Minibinder substitutions against the head-tail adaptor protein

Target, head-tail adaptor protein: MKIYPYLLKVKVSQNPTIDENGIPTYPSDPIEWQEIGVCRDEIAGAGQKISKVDGQIFECTATIYAPKDTPKIEAGTTLQVVDVEGNIRLEKQVIRFSRDYFHCRIFV

Starting minibinder, 71 residues: QNRATLRRIRRVARRRRMSRRLIYYAYLFYKYLIREEGISEEAFNTDEEVDDFLDYFGLVLAAEEEEEEDQ

Folding the sequences together gives this model.
């Protein structure tokens, strides 16, 4: 039984390298995805959650569940959920990360 | 307290419009977690924690359904 059958990846900003003339050089591939664990996505159906904790209302399109020990992901980080065949199930920016008793929840 | 927790699970599950059959299976899963997995009763102290439990129950159900479809 695989509760978390998919891979969770986050976009990592690459730091520029400074050449001998002080000129910044960016990597030729500026987008890099780091695999941080396993997960399961669930598309928002009934009750797409709107958080009012900060006095702001937003609409969540999906919730991603991950093991409790998953590293915190900062809001605004772009993530991907990738299946075992390499297909991207979703790619979204994190609205909120919540560490709960049974799992982590990532709202996107 | 086991009885208080079962009452909380029922109340929260009804807010989510879960069927009676699903609520019964959620009861069995809660008892299993306590008895066989040693999960603390503290995981069920508030309606919010029970909501998280019911989300977790849903993940387990989804995984089981996918296994059956794969034969």
């Amino acid at each position: 039984m695989k509760i978390y059958p998919y891979l969770l990846k986050v976009k990592v900003s690459q730091n520029p390298t400074i050449d001998e003339n002080g000129i910044p050089t960016y990597p030729s591939d500026p987008i890099e995805w780091q695999e941080i664990g396993v997960c399961r996505d669930e598309i928002a159906g009934a009750g797409q959650k709107i958080s009012k904790v900060d006095g702001q209302i937003f609409e969540c399109t999906a919730t991603i569940y991950a093991p409790k020990d998953t590293p915190k992901i900062e809001a605004g980080t772009t993530l991907q959920v990738v299946d075992v065949e390499g297909n991207i199930r979703l790619e979204k920016q994190v609205i909120r990360f919540s560490r709960d008793y049974f799992h982590c929840r990532i709202f996107v | 307290q086991n009885r208080a927790t079962l009452r909380r699970i029922r109340r929260v599950a009804r807010r989510r419009r879960m069927s009676r059959r699903l609520i019964y299976y959620a009861y069995l899963f809660y008892k299993y977690l306590i008895r066989e997995e040693g999960i603390s009763e503290e995981a069920f102290n508030t309606d919010e924690e029970v909501d998280d439990f019911l989300d977790y129950f849903g993940l387990v159900l989804a995984a089981e359904e996918e296994e059956e479809e794969d034969q």

All structures and binding effects described here are computed predictions, not experimental measurements.

Candidate 1. F44Y+F53Y adds hydroxyls to binder phenylalanines in helices 3 and 4, both resting against target F102. After these substitutions, predicted affinity is about the same as for the starting design, which remains the reference. Both tyrosines still meet F102, suggesting that the rings provide the packing and the hydroxyls add little.

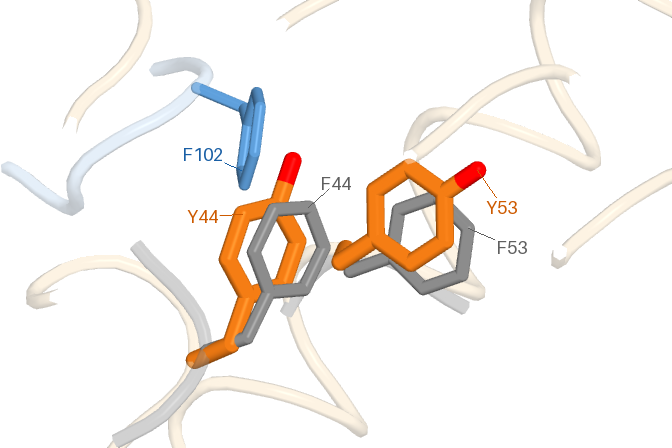
F44Y+F53Y beside target F102, with old side chains in gray, new ones in orange and target residues in blue. In every panel, a dashed line is a polar contact in that particular model; some don't hold up in repeat predictions, and the text doesn't count them.

Candidate 2. V60Y enlarges a helix 4 residue that lies against target M1 and I3. The variant is predicted to bind about as well as the reference and is not kept. The tyrosine retains M1 but loses I3, so there seems to be room for a ring but no reward for it.

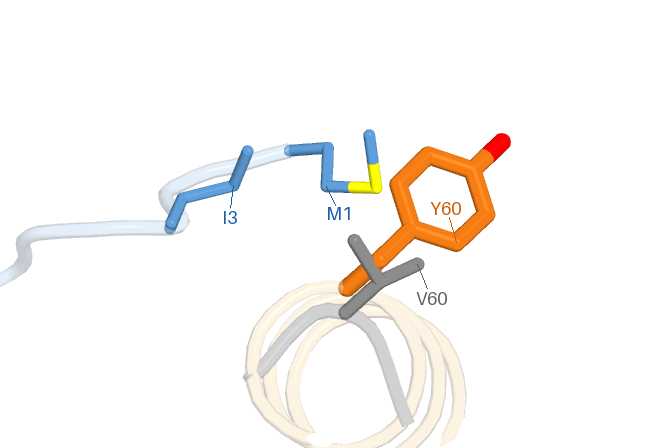
V60Y with target M1 and I3.

Candidate 3. Y56K+L59M alters helix 4, where Y56 touches target I3 and F102, and L59 touches target I3 and Y65. This variant is predicted to bind less tightly than the reference and is dropped. Its placement on the target is uncertain. A charged lysine probably suits these nonpolar neighbors poorly, though the methionine may contribute too.

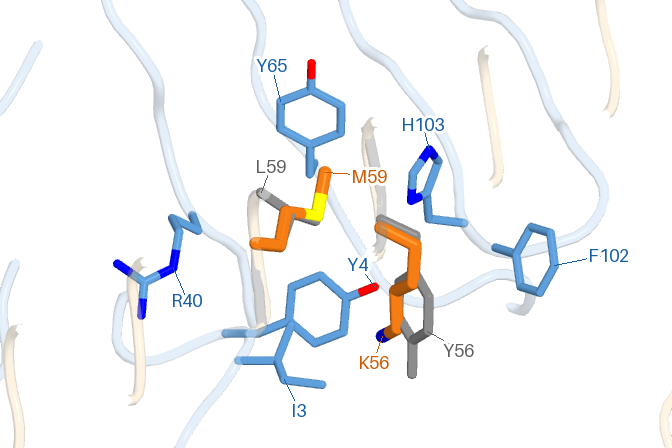
Y56K+L59M laid onto the earlier design's pose, with target I3, Y4, R40, Y65, F102 and H103.

Candidate 4. A63E+E64I falls late in helix 4, where A63 touches target M1 and K2, and E64 touches M1. Once it is made, the modelled interaction is undermined, and the reference stays. No reliable bound arrangement emerges. Glutamate may be too large or polar for the alanine's place, but the two effects cannot be separated.

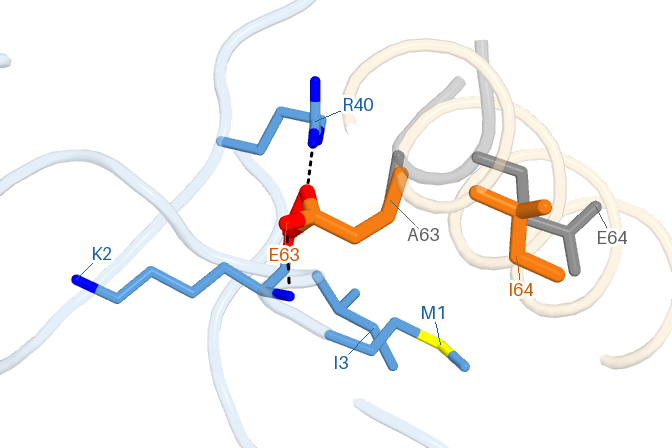
A63E+E64I with target M1, K2, I3 and R40.

Candidate 5. F53Y+D55E changes the helix 4 ring against target F102 and an aspartate that touches target Y65 and forms a salt bridge with target R105. Afterwards, predicted affinity is essentially unchanged, and neither substitution is kept. Y53 still meets F102, while E55 trades the salt bridge for a hydrogen bond to Y65, perhaps an even exchange.

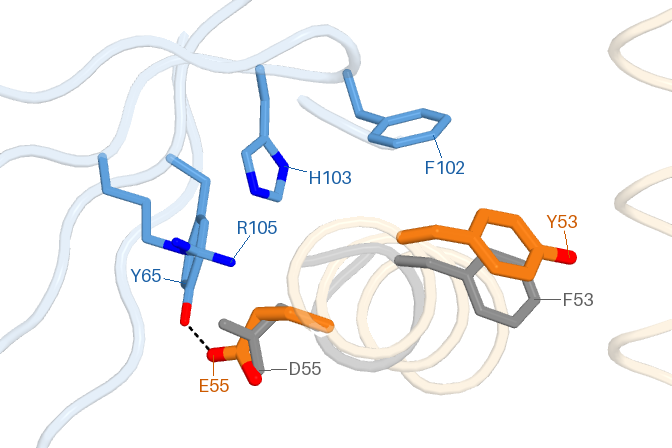
F53Y+D55E with target Y65, F102, H103 and R105.

Candidate 6. V60S puts a small polar side chain in place of the helix 4 valine against target M1 and I3. The variant is predicted to bind worse and is set aside. The model cannot dock it with confidence. Since tyrosine is tolerated here, the position probably needs some nonpolar bulk.

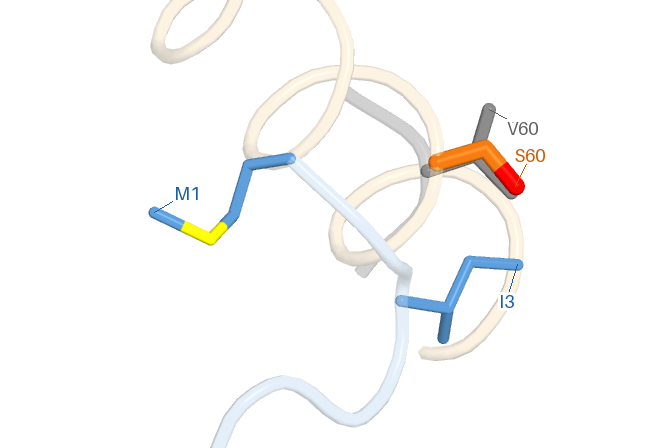
V60S with target M1 and I3.

Candidate 7. D55E, now alone, lengthens the helix 4 acid beside target Y65 and R105. This variant is expected to bind about as tightly as the reference, which stands. E55 keeps the salt bridge and adds a hydrogen bond to Y65. However, binder I39 loses target Y101 and binder L59 loses target I3, which may offset the gain.

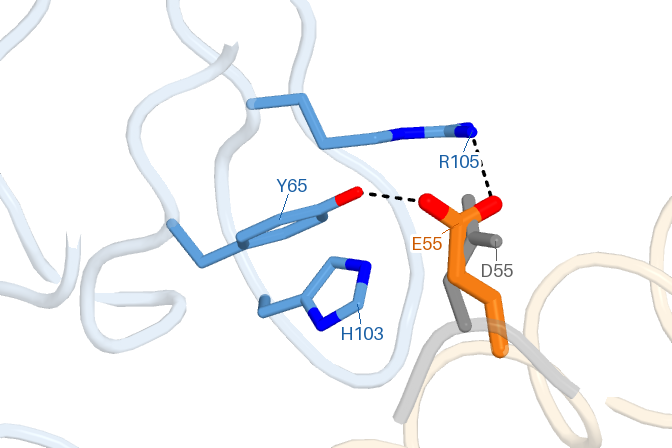
D55E with target Y65, H103 and R105.

Candidate 8. Y56F+E67P removes the hydroxyl from the helix 4 ring against target I3 and F102, and replaces a glutamate that hydrogen-bonds to the backbone of target M1. With both made, the predicted interaction is weakened, and the pair is discarded. No dependable binding geometry is found. Proline cannot make the glutamate's bond and may distort the helix end, but the lost hydroxyl could also matter.

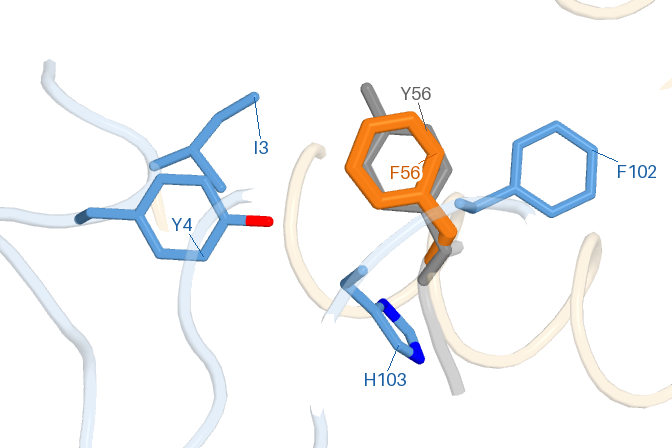
Y56F with target I3, Y4, F102 and H103.

Candidate 9. L33I+D52E changes a helix 2 leucine against target F102 and a helix 4 aspartate that pairs with target R105 while lying near the like-charged target D100. After this pair, computed affinity is about the same, so the reference holds. I33 still reaches F102. E52 loses the salt bridge and remains beside D100, so any repulsion presumably persists.

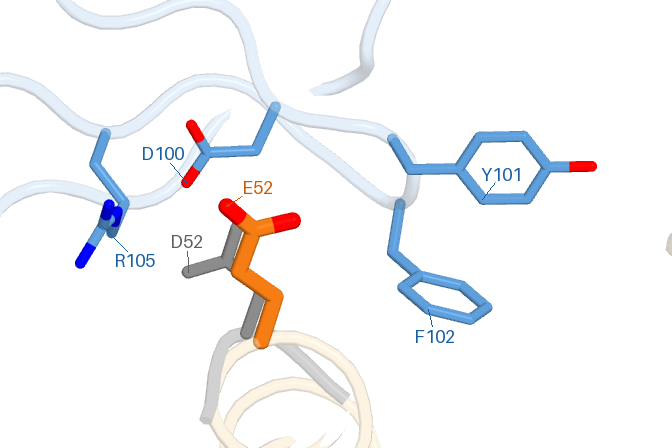
D52E with target D100, Y101, F102 and R105.

Candidate 10. Y27L+K31P changes helix 2 residues that have no consistent contact with the target. The variant is predicted to bind about as well and is not adopted. Neither new residue engages the target, which probably explains the tolerance, although proline generally destabilizes helices. Binder loop residue I39 shifts from target Y101 to F102.

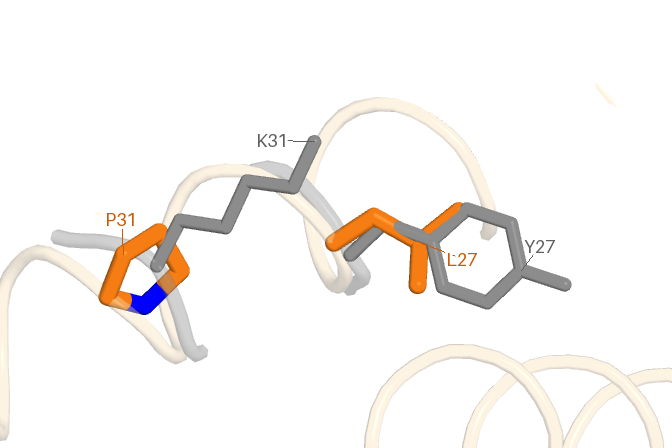
Y27L+K31P, with no target residue close enough to be drawn.

Candidate 11. E49G+E64A removes acids from helix 4, where E49 has no lasting target contact and E64 touches target M1. This variant is predicted to bind more tightly and becomes the reference. G49 only grazes target F102, and A64 only grazes M1. Elsewhere, binder D52, D55 and A63 gain packing against target F102, R105 and I3, respectively. The helix may settle differently, but the contacts do not show which substitution helps or why.

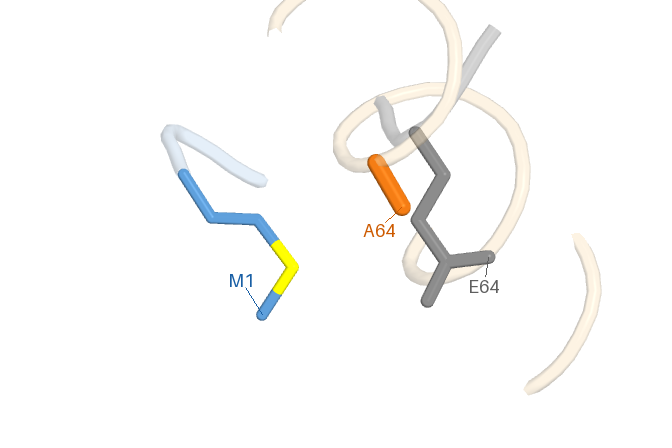
E64A with target M1.

Candidate 12. D52N+L59F alters helix 4, where D52 lies against target D100, F102 and R105, and L59 now touches only target Y65. Once it is made, the predicted interaction is greatly strengthened, and both substitutions enter the reference. N52 hydrogen-bonds to R105 in place of the salt bridge and brings no negative charge to D100. F59 spreads across target I3, Y4, R40 and Y65, while binder E67 gains a salt bridge to R40. Less repulsion and broader packing could both contribute.

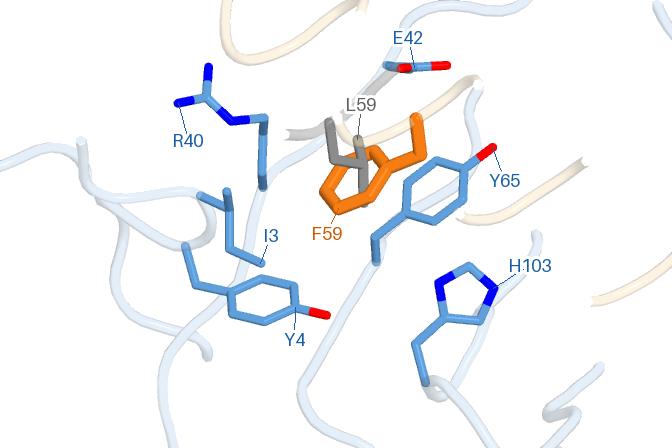
L59F with target I3, Y4, R40, E42, Y65 and H103.

Candidate 13. A62R replaces a helix 4 alanine that only just reaches target E42. After this substitution, predicted affinity is higher, and R62 joins the reference. The arginine forms a salt bridge with E42 and a hydrogen bond to target Y65. Its length and positive charge appear to engage polar groups that alanine leaves unused.

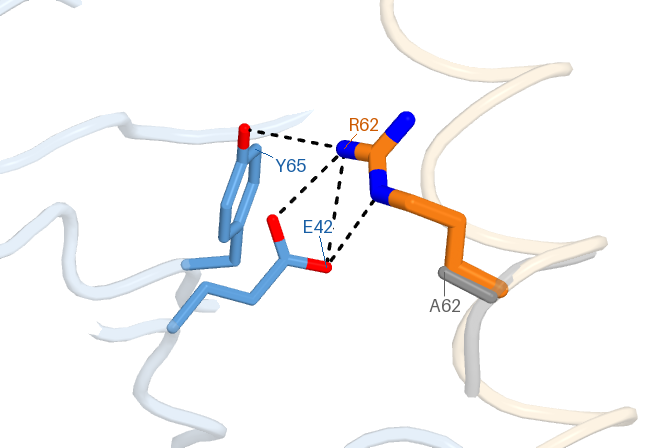
A62R with target E42 and Y65.

Candidate 14. R62K swaps one base for another at the helix 4 position bonded to target E42 and Y65. The variant is predicted to bind worse, so arginine stays. Lysine keeps the salt bridge but loses the hydrogen bond to Y65. Charge alone seems insufficient, as arginine's broad guanidinium group can serve both partners at once.

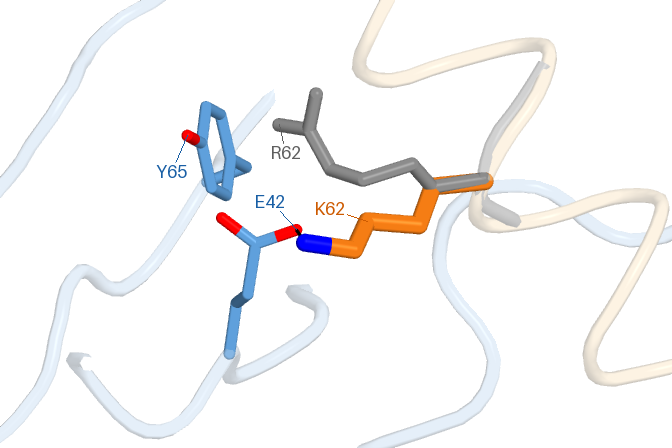
R62K with target E42 and Y65.

Candidate 15. F59L restores the original helix 4 leucine where the ring now contacts target Y4, R40 and Y65. This variant is expected to bind far less tightly than the reference, and F59 is retained. Leucine touches target I3 and Y65 but misses Y4 and R40, and binder R62 loses its bond to Y65. This single substitution isolates position 59 as a major contributor, probably because the ring covers more surface and helps position its neighbors.

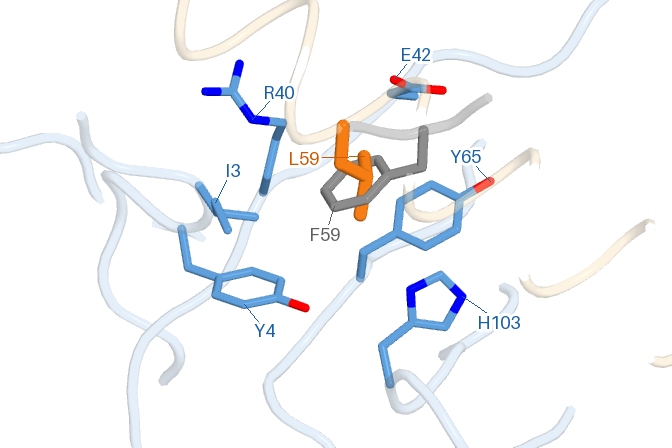
F59L with target I3, Y4, R40, E42, Y65 and H103.

Candidate 16. N52G+A63V changes helix 4, where N52 touches target D100 and F102 and hydrogen-bonds to target R105, and A63 meets target I3 and R40. With both made, the modelled interaction is undermined, and the reference is unchanged. G52 loses the hydrogen bond and most of the packing, while V63 keeps R40 but exchanges I3 for target M1. Lost contacts at 52 are a plausible cause, although both new residues also favor helices less.

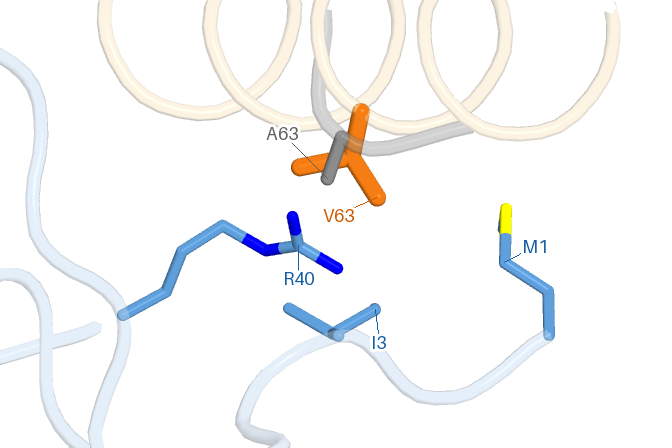
A63V with target M1, I3 and R40.

Candidate 17. F59I+E66F replaces the helix 4 ring against target Y4, R40 and Y65, along with a glutamate that forms a salt bridge to R40. After these substitutions, predicted affinity is much lower, and neither is kept. I59 touches only Y65, F66 finds no stable partner, and binder R62 again loses its bond to Y65. The resemblance to F59L suggests that losing the ring accounts for much of the drop, leaving the share of E66F unknown.

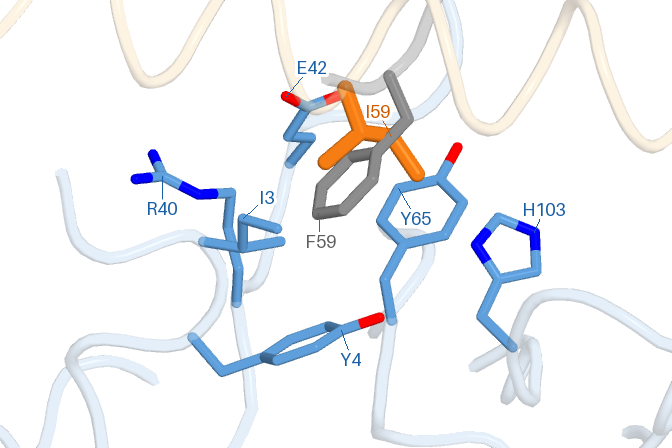
F59I with target I3, Y4, R40, E42, Y65 and H103.

The best design overall is candidate 13, which carries E49G+D52N+L59F+A62R+E64A. It is predicted to bind far better than the starting design, with a confidently modelled interface.

Final minibinder: QNRATLRRIRRVARRRRMSRRLIYYAYLFYKYLIREEGISEEAFNTDEGVDNFLDYFGFVLRAAEEEEEDQ

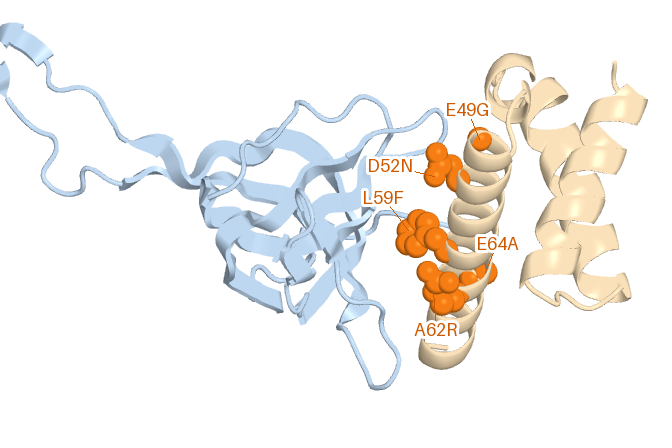
The whole final complex, with the target in pale blue, the binder in pale orange and side chains that differ from the start as orange spheres.

The predictions favor an interface carried mainly by binder helix 4. The clearest preferences are phenylalanine at 59, against target Y4, R40 and Y65, and arginine at 62, bridging target E42 and Y65. Target F102 is enclosed by nonpolar and aromatic side chains at binder positions 33, 39, 43, 44, 53 and 56, where conservative swaps at 33, 44 and 53 make little difference. Position 60 appears to need nonpolar bulk.

Around this packing, the favored design places neutral asparagine at 52, between target D100 and R105, an acid at 55 for R105, and acids at 66 and 67 for target R40. It has small residues at 49, 63 and 64. Of these, only position 55 is varied alone, and either acid serves there.

The predictions argue against leucine or isoleucine at 59, lysine at 62 and serine at 60. They also disfavor Y56K+L59M, A63E+E64I, Y56F+E67P and N52G+A63V, though only as pairs, so retaining Y56 and A63 is the cautious choice.